User: The target is the regulatory protein RecX: MNESGSTSSISAADVRRAAMDLLARREHAAGELRRKLNARFRDASELVEIGVQRLTQEGLQSDVRLAEAFVNSRIGKGHGPLKVRKELQQREVSPEIISCAIAHAHVEWTELAASVLEKRFGDAAQGGKAFDARERGRRSRFLQQRGFTFEQISEVL

The starting design is a 65-residue minibinder: MSKEAKKLYKKLKKLAKTMTIEKLDELKDKFPAALLRSGKVTAQEIIKVFMKLYRFVFRRLRRER

Modelled complex:
Amino acid sequence: MNESGSTSSISAADVRRAAMDLLARREHAAGELRRKLNARFRDASELVEIGVQRLTQEGLQSDVRLAEAFVNSRIGKGHGPLKVRKELQQREVSPEIISCAIAHAHVEWTELAASVLEKRFGDAAQGGKAFDARERGRRSRFLQQRGFTFEQISEVL
Amino acid sequence: MSKEAKKLYKKLKKLAKTMTIEKLDELKDKFPAALLRSGKVTAQEIIKVFMKLYRFVFRRLRRER
């Protein structure tokens, strides 16, 4: 079957070079990489699939490595596990890999939530003290936006 | 980039002074997996080194035109 004129000049080397250019900027999930390359090489989806599979087989692309780096980066920014999971899902990382990466980071999520709360509100001297309902609600919503679970939030407020 | 990645780039750049694009493509196909298995550089570092080499070779060949 003949391809359109746009695919007659596209080679496996072209796809590999474009893929490596994307990976040079940051890690990519395999699905994320396929989506970007298919948009660029619209009539060469089979070459894209083969090229991405090869990069994965070589270890130059890894969903696991992306997930682990992403988790470490986001805990450094004070993000909770729900937000980390949502963002990795958007990058097309499987739920199993996401769960493993979160578990492997060995994060003390309650301690992280407390640190994020202190940084935002400056309450070191008020640990364990009751806040009025309005202030507690404000702090709870803030931690919810950062992606902490209800249990984690209740342990620090 | 790590010290090891910079050393790798310097070594490969010496070879790239006389390479064609086709030869660089051949290196890009054959060496990254072996370099990754050595454990001395990360996948992203290897990729960045080869993309830098590609830009170097392209600029050199354009100048020769």

Where do they meet?

Expert: Binder helix 2 lies against target Arg16, Arg17, Arg54 and the stretch from Glu58 to Leu60. Helix 3 covers a nonpolar patch of target Met20, Leu23, Ala24 and Leu60. These structures are computed, and every effect on binding is a prediction, not a measurement.

User: Binder Ile47 touches all four residues of that patch. What would you anticipate from I47A?

Expert: A predicted improvement, making this mutant the incumbent, the design that changes build on. Ala47 keeps target Met20, Leu23 and Ala24, while binder Ile46 takes over the Leu60 contact and binder Gln44 gains a hydrogen bond to the target Arg25 backbone. Small, helix-friendly alanine may let the helix settle better.

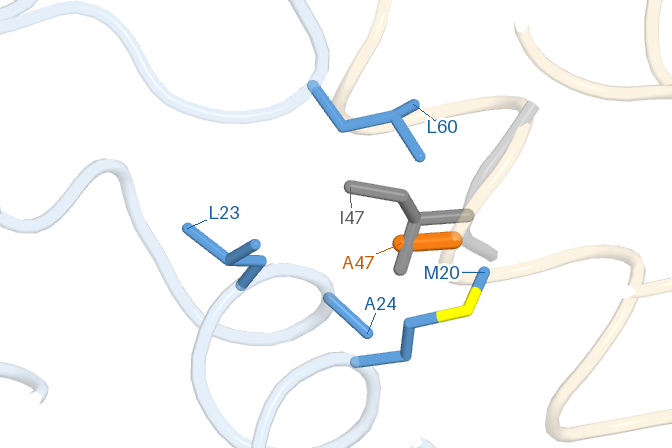
I47A, with the old side chain gray, the new one orange, and target Met20, Leu23, Ala24 and Leu60 blue. Each close-up shows one of several predicted models, with close polar atoms joined by dashes; a bond that most other predictions lack is treated as absent in the text.

User: Ala47 now rests on target Met20, Leu23 and Ala24. Would you keep A47F or drop it?

Expert: Drop it; predicted binding suffers badly. No reliable docking emerges, so I can only infer that the rigid ring is too large for the space.

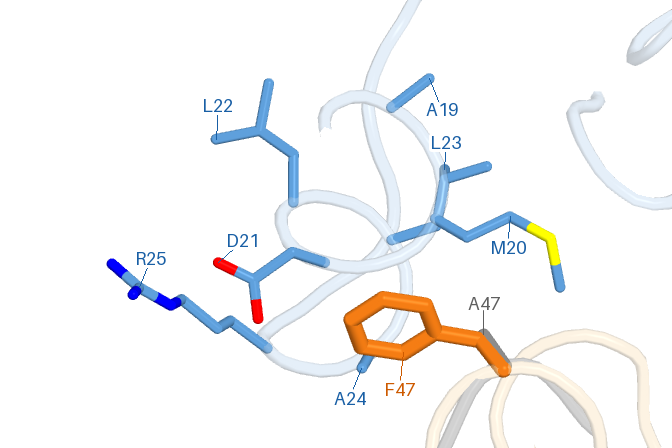
A47F overlaid on the earlier pose, beside target Ala19 through Arg25.

User: Would A47K, against the same patch, give me a better binder?

Expert: No, a far worse one is predicted, with no trustworthy placement. Burying a charge among nonpolar side chains is probably costly. Ala47 stays.

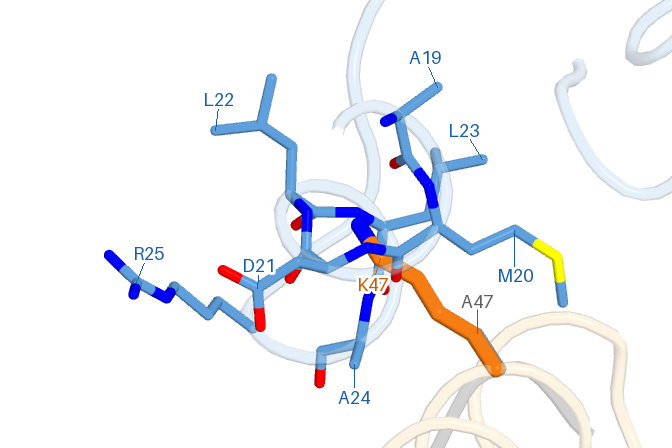
A47K overlaid on the earlier pose, beside target Ala19 through Arg25.

User: Binder Asp29 forms salt bridges with target Arg16 and Arg54, and Pro32 touches target Leu60. Is D29E with P32A favorable?

Expert: Yes, the prediction is favorable, and both join the incumbent. Glu29 keeps both bridges despite nearing target Glu58, and Ala32 still meets Leu60. Binder Lys28 trades its backbone hydrogen bond with Arg16 for a bridge to Glu58. Removing proline may steady helix 2, but neither change is tested alone.

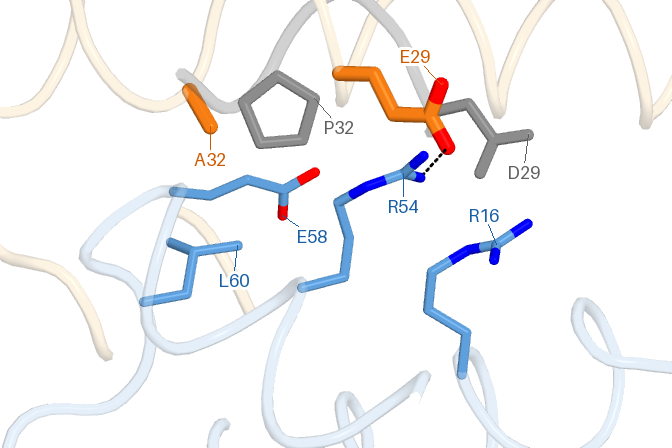
D29E and P32A with target Arg16, Arg54, Glu58 and Leu60.

User: Lys28 also touches target Met20 and lies near target Arg16, while binder Ala33 grazes target Glu58. Is binding worse or better with K28N plus A33G?

Expert: Better, as modelled, so both carry forward. Asn28 nestles against Arg16 and hydrogen-bonds to it, and binder Asp25 and Leu36 gain target Ala13 and Leu60, respectively. Removing a positive charge beside arginine may outweigh the losses, which include the Glu58 bridge and binder Glu29's bridge to Arg16, though glycine could also contribute.

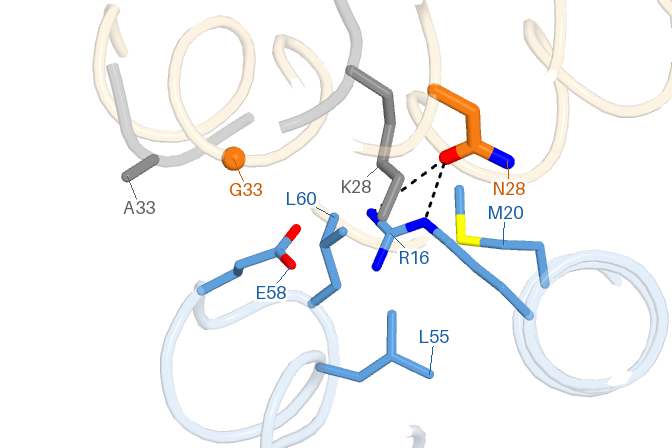
K28N and A33G with target Arg16, Met20, Leu55, Glu58 and Leu60.

User: Binder Glu29 bridges to target Arg54, and Gln44 hydrogen-bonds to the backbone of target Ala24 and Arg25. What do you expect from E29Q with Q44L?

Expert: Essentially no change in predicted binding, so the incumbent stands. The bridge and Gln44's bonds go, while Leu44 lies against target Ala24 and Arg26. That packing may offset the loss.

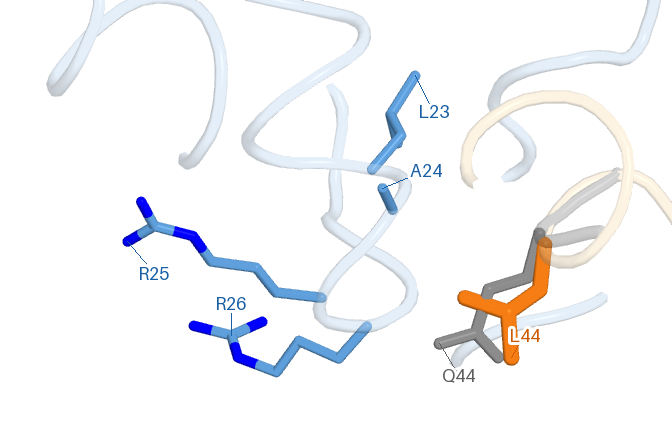
Q44L with target Leu23 through Arg26.

User: Binder Glu29 pairs with target Arg54, and Ala32 only skims the target. Keep or drop E29D with A32L?

Expert: Either way; computed binding hardly shifts, and the incumbent stays. Asp29 bridges target Arg16 and Arg54, and Leu32 reaches target Met20 and Leu60. However, binder Ala47 loses target Met20 and Leu23, so the gains may cancel out.

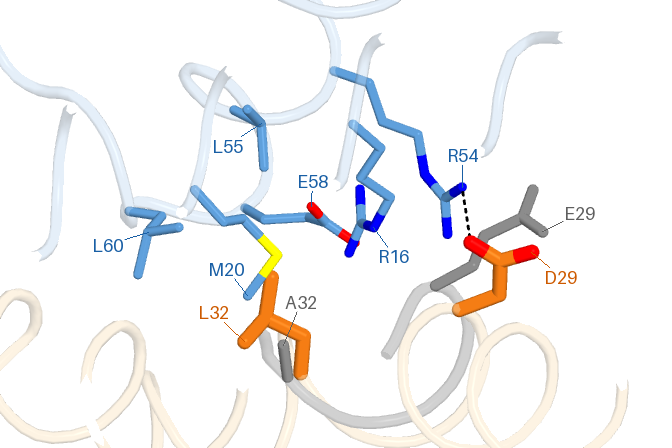
E29D and A32L with target Arg16, Met20, Arg54, Leu55, Glu58 and Leu60.

User: Binder Ala43 sits against target Leu60. Would ordering A43K get me a better binder?

Expert: No, a much worse one by prediction, with no dependable bound arrangement. A long, charged side chain probably fits poorly against leucine, and nearby target Arg65 may repel it.

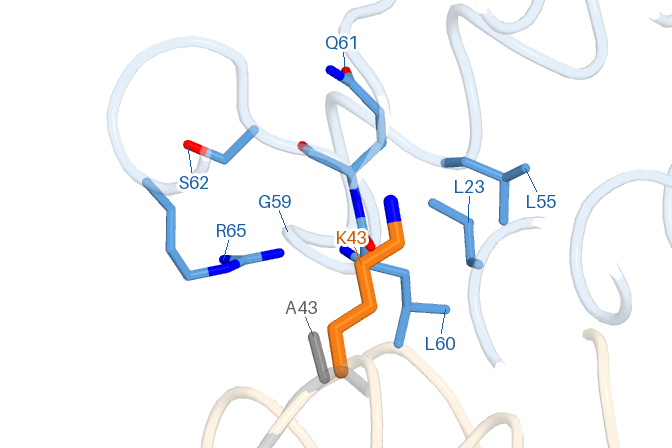
A43K overlaid on the earlier pose, near target Leu23, Leu55, Gly59 through Ser62, and Arg65.

User: Binder Asp25 forms a salt bridge with target Arg17, and Lys48 leans on target Ala24. Is D25Y with K48L favorable?

Expert: No, it is predicted to be strongly unfavorable. Tyr25 touches target Ala12, Ala13 and Arg16 but forfeits the bridge, Leu48 scarcely reaches Ala24, and binder Asn28 loses part of its hold on Arg16. The missing charge pair is a plausible cause, though either change could be responsible.

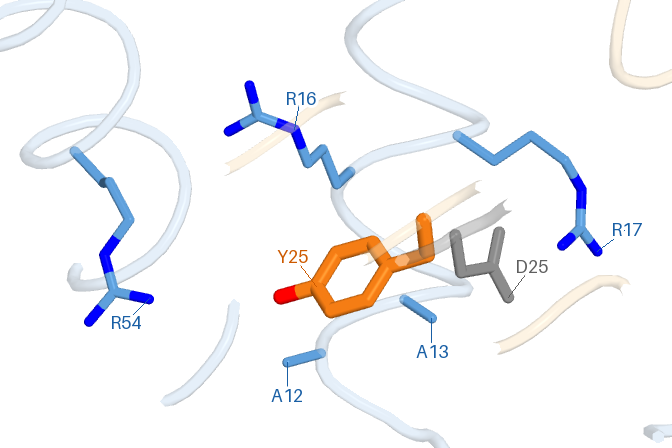
D25Y with target Ala12, Ala13, Arg16, Arg17 and Arg54.

User: Binder Ile21 just brushes target Arg17, and Asn28 hydrogen-bonds to target Arg16. Worse or better with I21M and N28Q?

Expert: Neither; modelled binding is about unchanged. Met21 rests on Arg17, and Gln28 keeps a hydrogen bond to Arg16 but loses the backbone one. It also reaches target Met20 as binder Phe50 lets go, perhaps an even exchange.

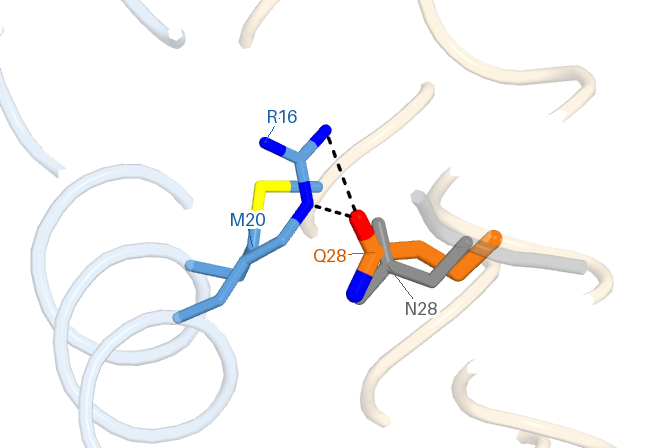
N28Q with target Arg16 and Met20.

User: What would you anticipate from E29Q alone, given Glu29's bridge to target Arg54?

Expert: Essentially no predicted change. Gln29 makes only glancing contact with target Ala13, Arg16 and Arg54, suggesting that this bridge adds little.

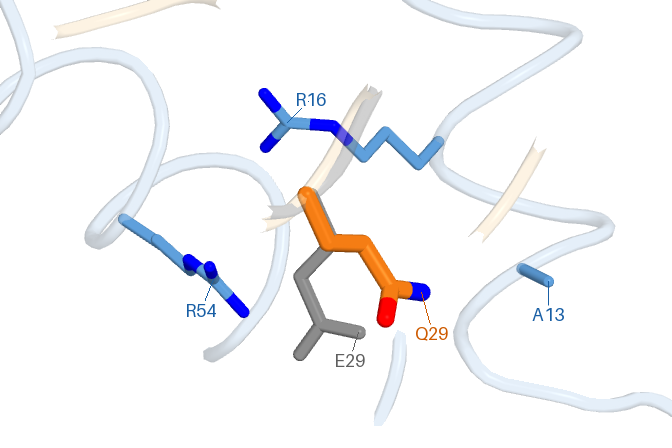
E29Q with target Ala13, Arg16 and Arg54.

User: Binder Leu36 covers target Gly59 and Leu60, and Phe50 touches target Met20. Would you keep L36M with F50M?

Expert: Either way; expected binding holds level, so neither is adopted. The methionines keep the same partners, apparently supplying equivalent nonpolar surface.

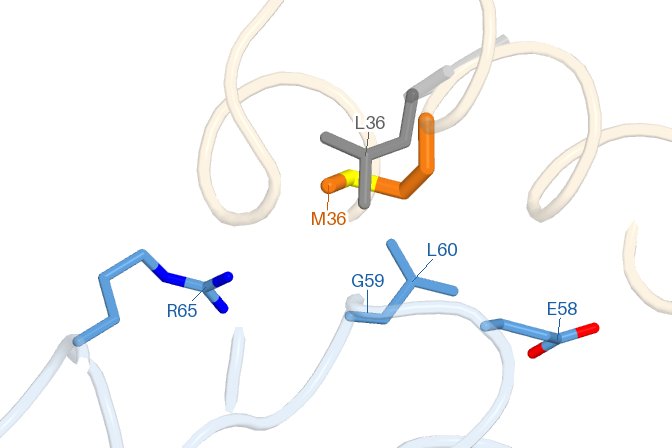
L36M from the double mutant, with target Glu58, Gly59, Leu60 and Arg65.

User: Would L36M by itself, on that same target loop, give a better binder?

Expert: No, an equivalent one is predicted. Met36 again covers target Gly59 and Leu60, which suggests that the paired changes are not masking each other.

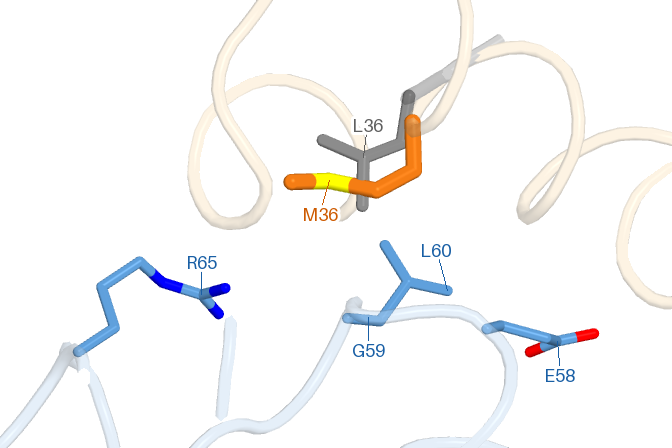
L36M alone, with target Glu58, Gly59, Leu60 and Arg65.

User: Binder Glu29 holds target Arg54, and Ala47 meets target Met20, Leu23 and Ala24. Is E29D with A47L favorable?

Expert: Neutral, according to the prediction. Asp29 keeps the bridge and Leu47 adds target Leu60, while binder Gln44 shifts a backbone hydrogen bond from target Arg25 to Leu23. So position 47 has some room: leucine may adapt where beta-branched isoleucine fits less well and phenylalanine cannot.

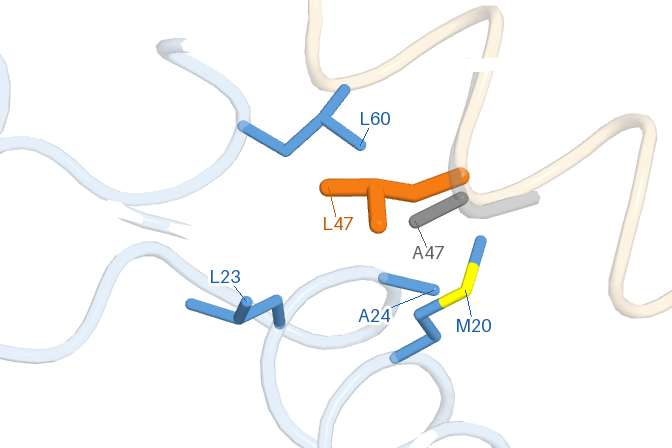
A47L with target Met20, Leu23, Ala24 and Leu60.

User: Binder Leu36 lies on target Gly59 and Leu60, and Gln44 bonds to the backbone of target Ala24 and Arg25. Is binding worse or better with L36F and Q44R?

Expert: Neither, as computed. Those contacts persist, and Arg44 also touches target Arg26. Both positions seem to have space for larger side chains.

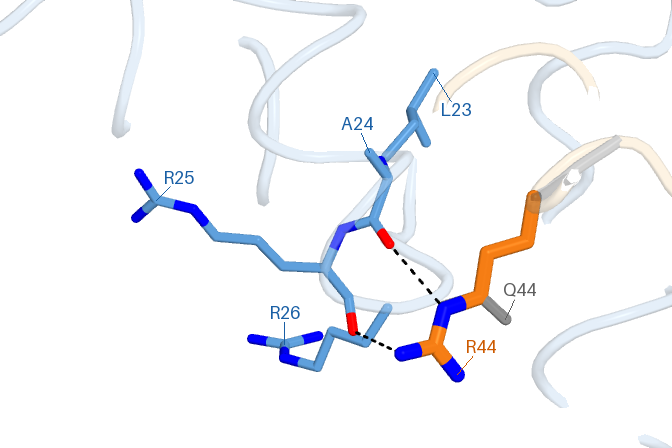
Q44R with target Leu23 through Arg26.

User: Binder Gly33 hardly reaches target Glu58 and Leu60, while Ile46 presses on Leu60. What do you expect from G33A with I46E?

Expert: A steep predicted decline, with no convincing complex. Earlier designs dock with Ala33, so I suspect the charge that Glu46 brings against leucine, although this mutant does not separate the two.

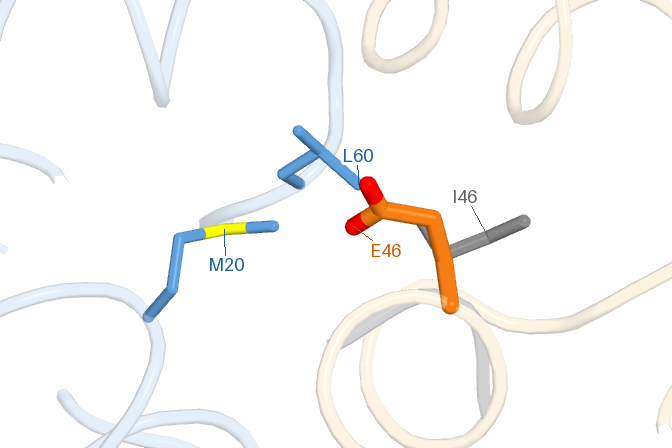
I46E overlaid on the earlier pose, with target Met20 and Leu60.

User: With Gly33 still skirting target Glu58 and Leu60, would you keep or drop G33E?

Expert: Either way; predicted binding barely moves, and glycine stays. Glu33 lies against Glu58, where added packing may balance the repulsion between like charges.

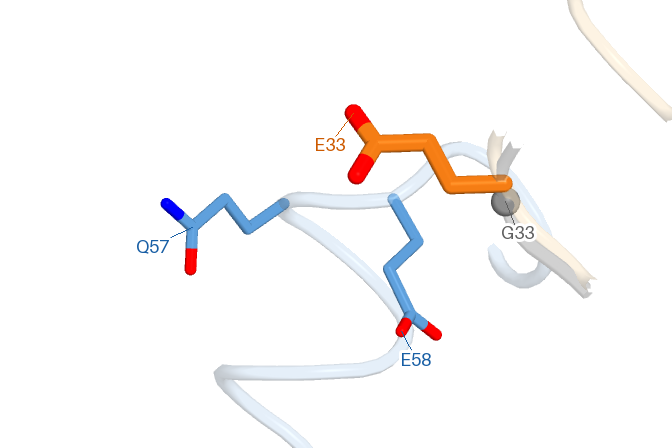
G33E with target Gln57 and Glu58.

User: Binder Glu29 pairs with target Arg54, and Phe50 rests on target Met20. Would E29D with F50V give me a better binder?

Expert: No, a comparable one in the model. Both keep their partners, although binder Ala47 loses Met20. A smaller nonpolar side chain appears sufficient at position 50.

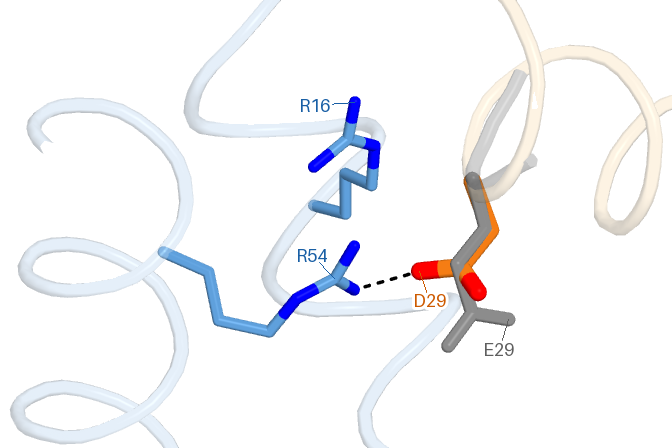
E29D with target Arg16 and Arg54.

User: Which design is best overall?

Expert: The incumbent carrying K28N, D29E, P32A, A33G and I47A. It is predicted to bind far better than the start, with a confidently modelled interface. Its sequence is: MSKEAKKLYKKLKKLAKTMTIEKLDELNEKFAGALLRSGKVTAQEIAKVFMKLYRFVFRRLRRER

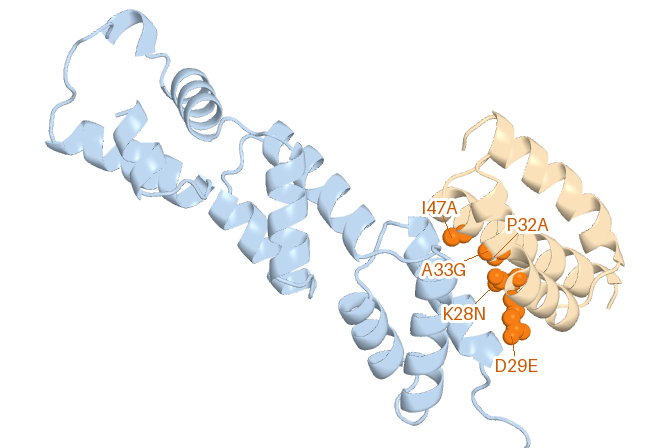
The final complex, with the target pale blue, the binder pale orange, and side chains that differ from the start as orange spheres.

User: What does this target want from a binder?

Expert: The predictions favor an uncharged, close-fitting face over target Met20, Leu23, Ala24 and Leu60. On the binder, that means alanine at 43 and 47, with leucine tolerated at 47, isoleucine at 46, and nonpolar side chains of varied size at 36 and 50. Binder Met51 and Tyr54 also make contact but are untested.

Toward the target's arginines, they favor binder Asp25 facing target Arg17 and a neutral amide at 28 facing target Arg16. Binder positions 29, 33 and 44 are permissive, and 32 accepts alanine or leucine.

They argue against lysine at 43 or 47 and phenylalanine at 47. Glutamate at 46 and replacing Asp25 and Lys48 also look risky, though that evidence comes only from paired changes.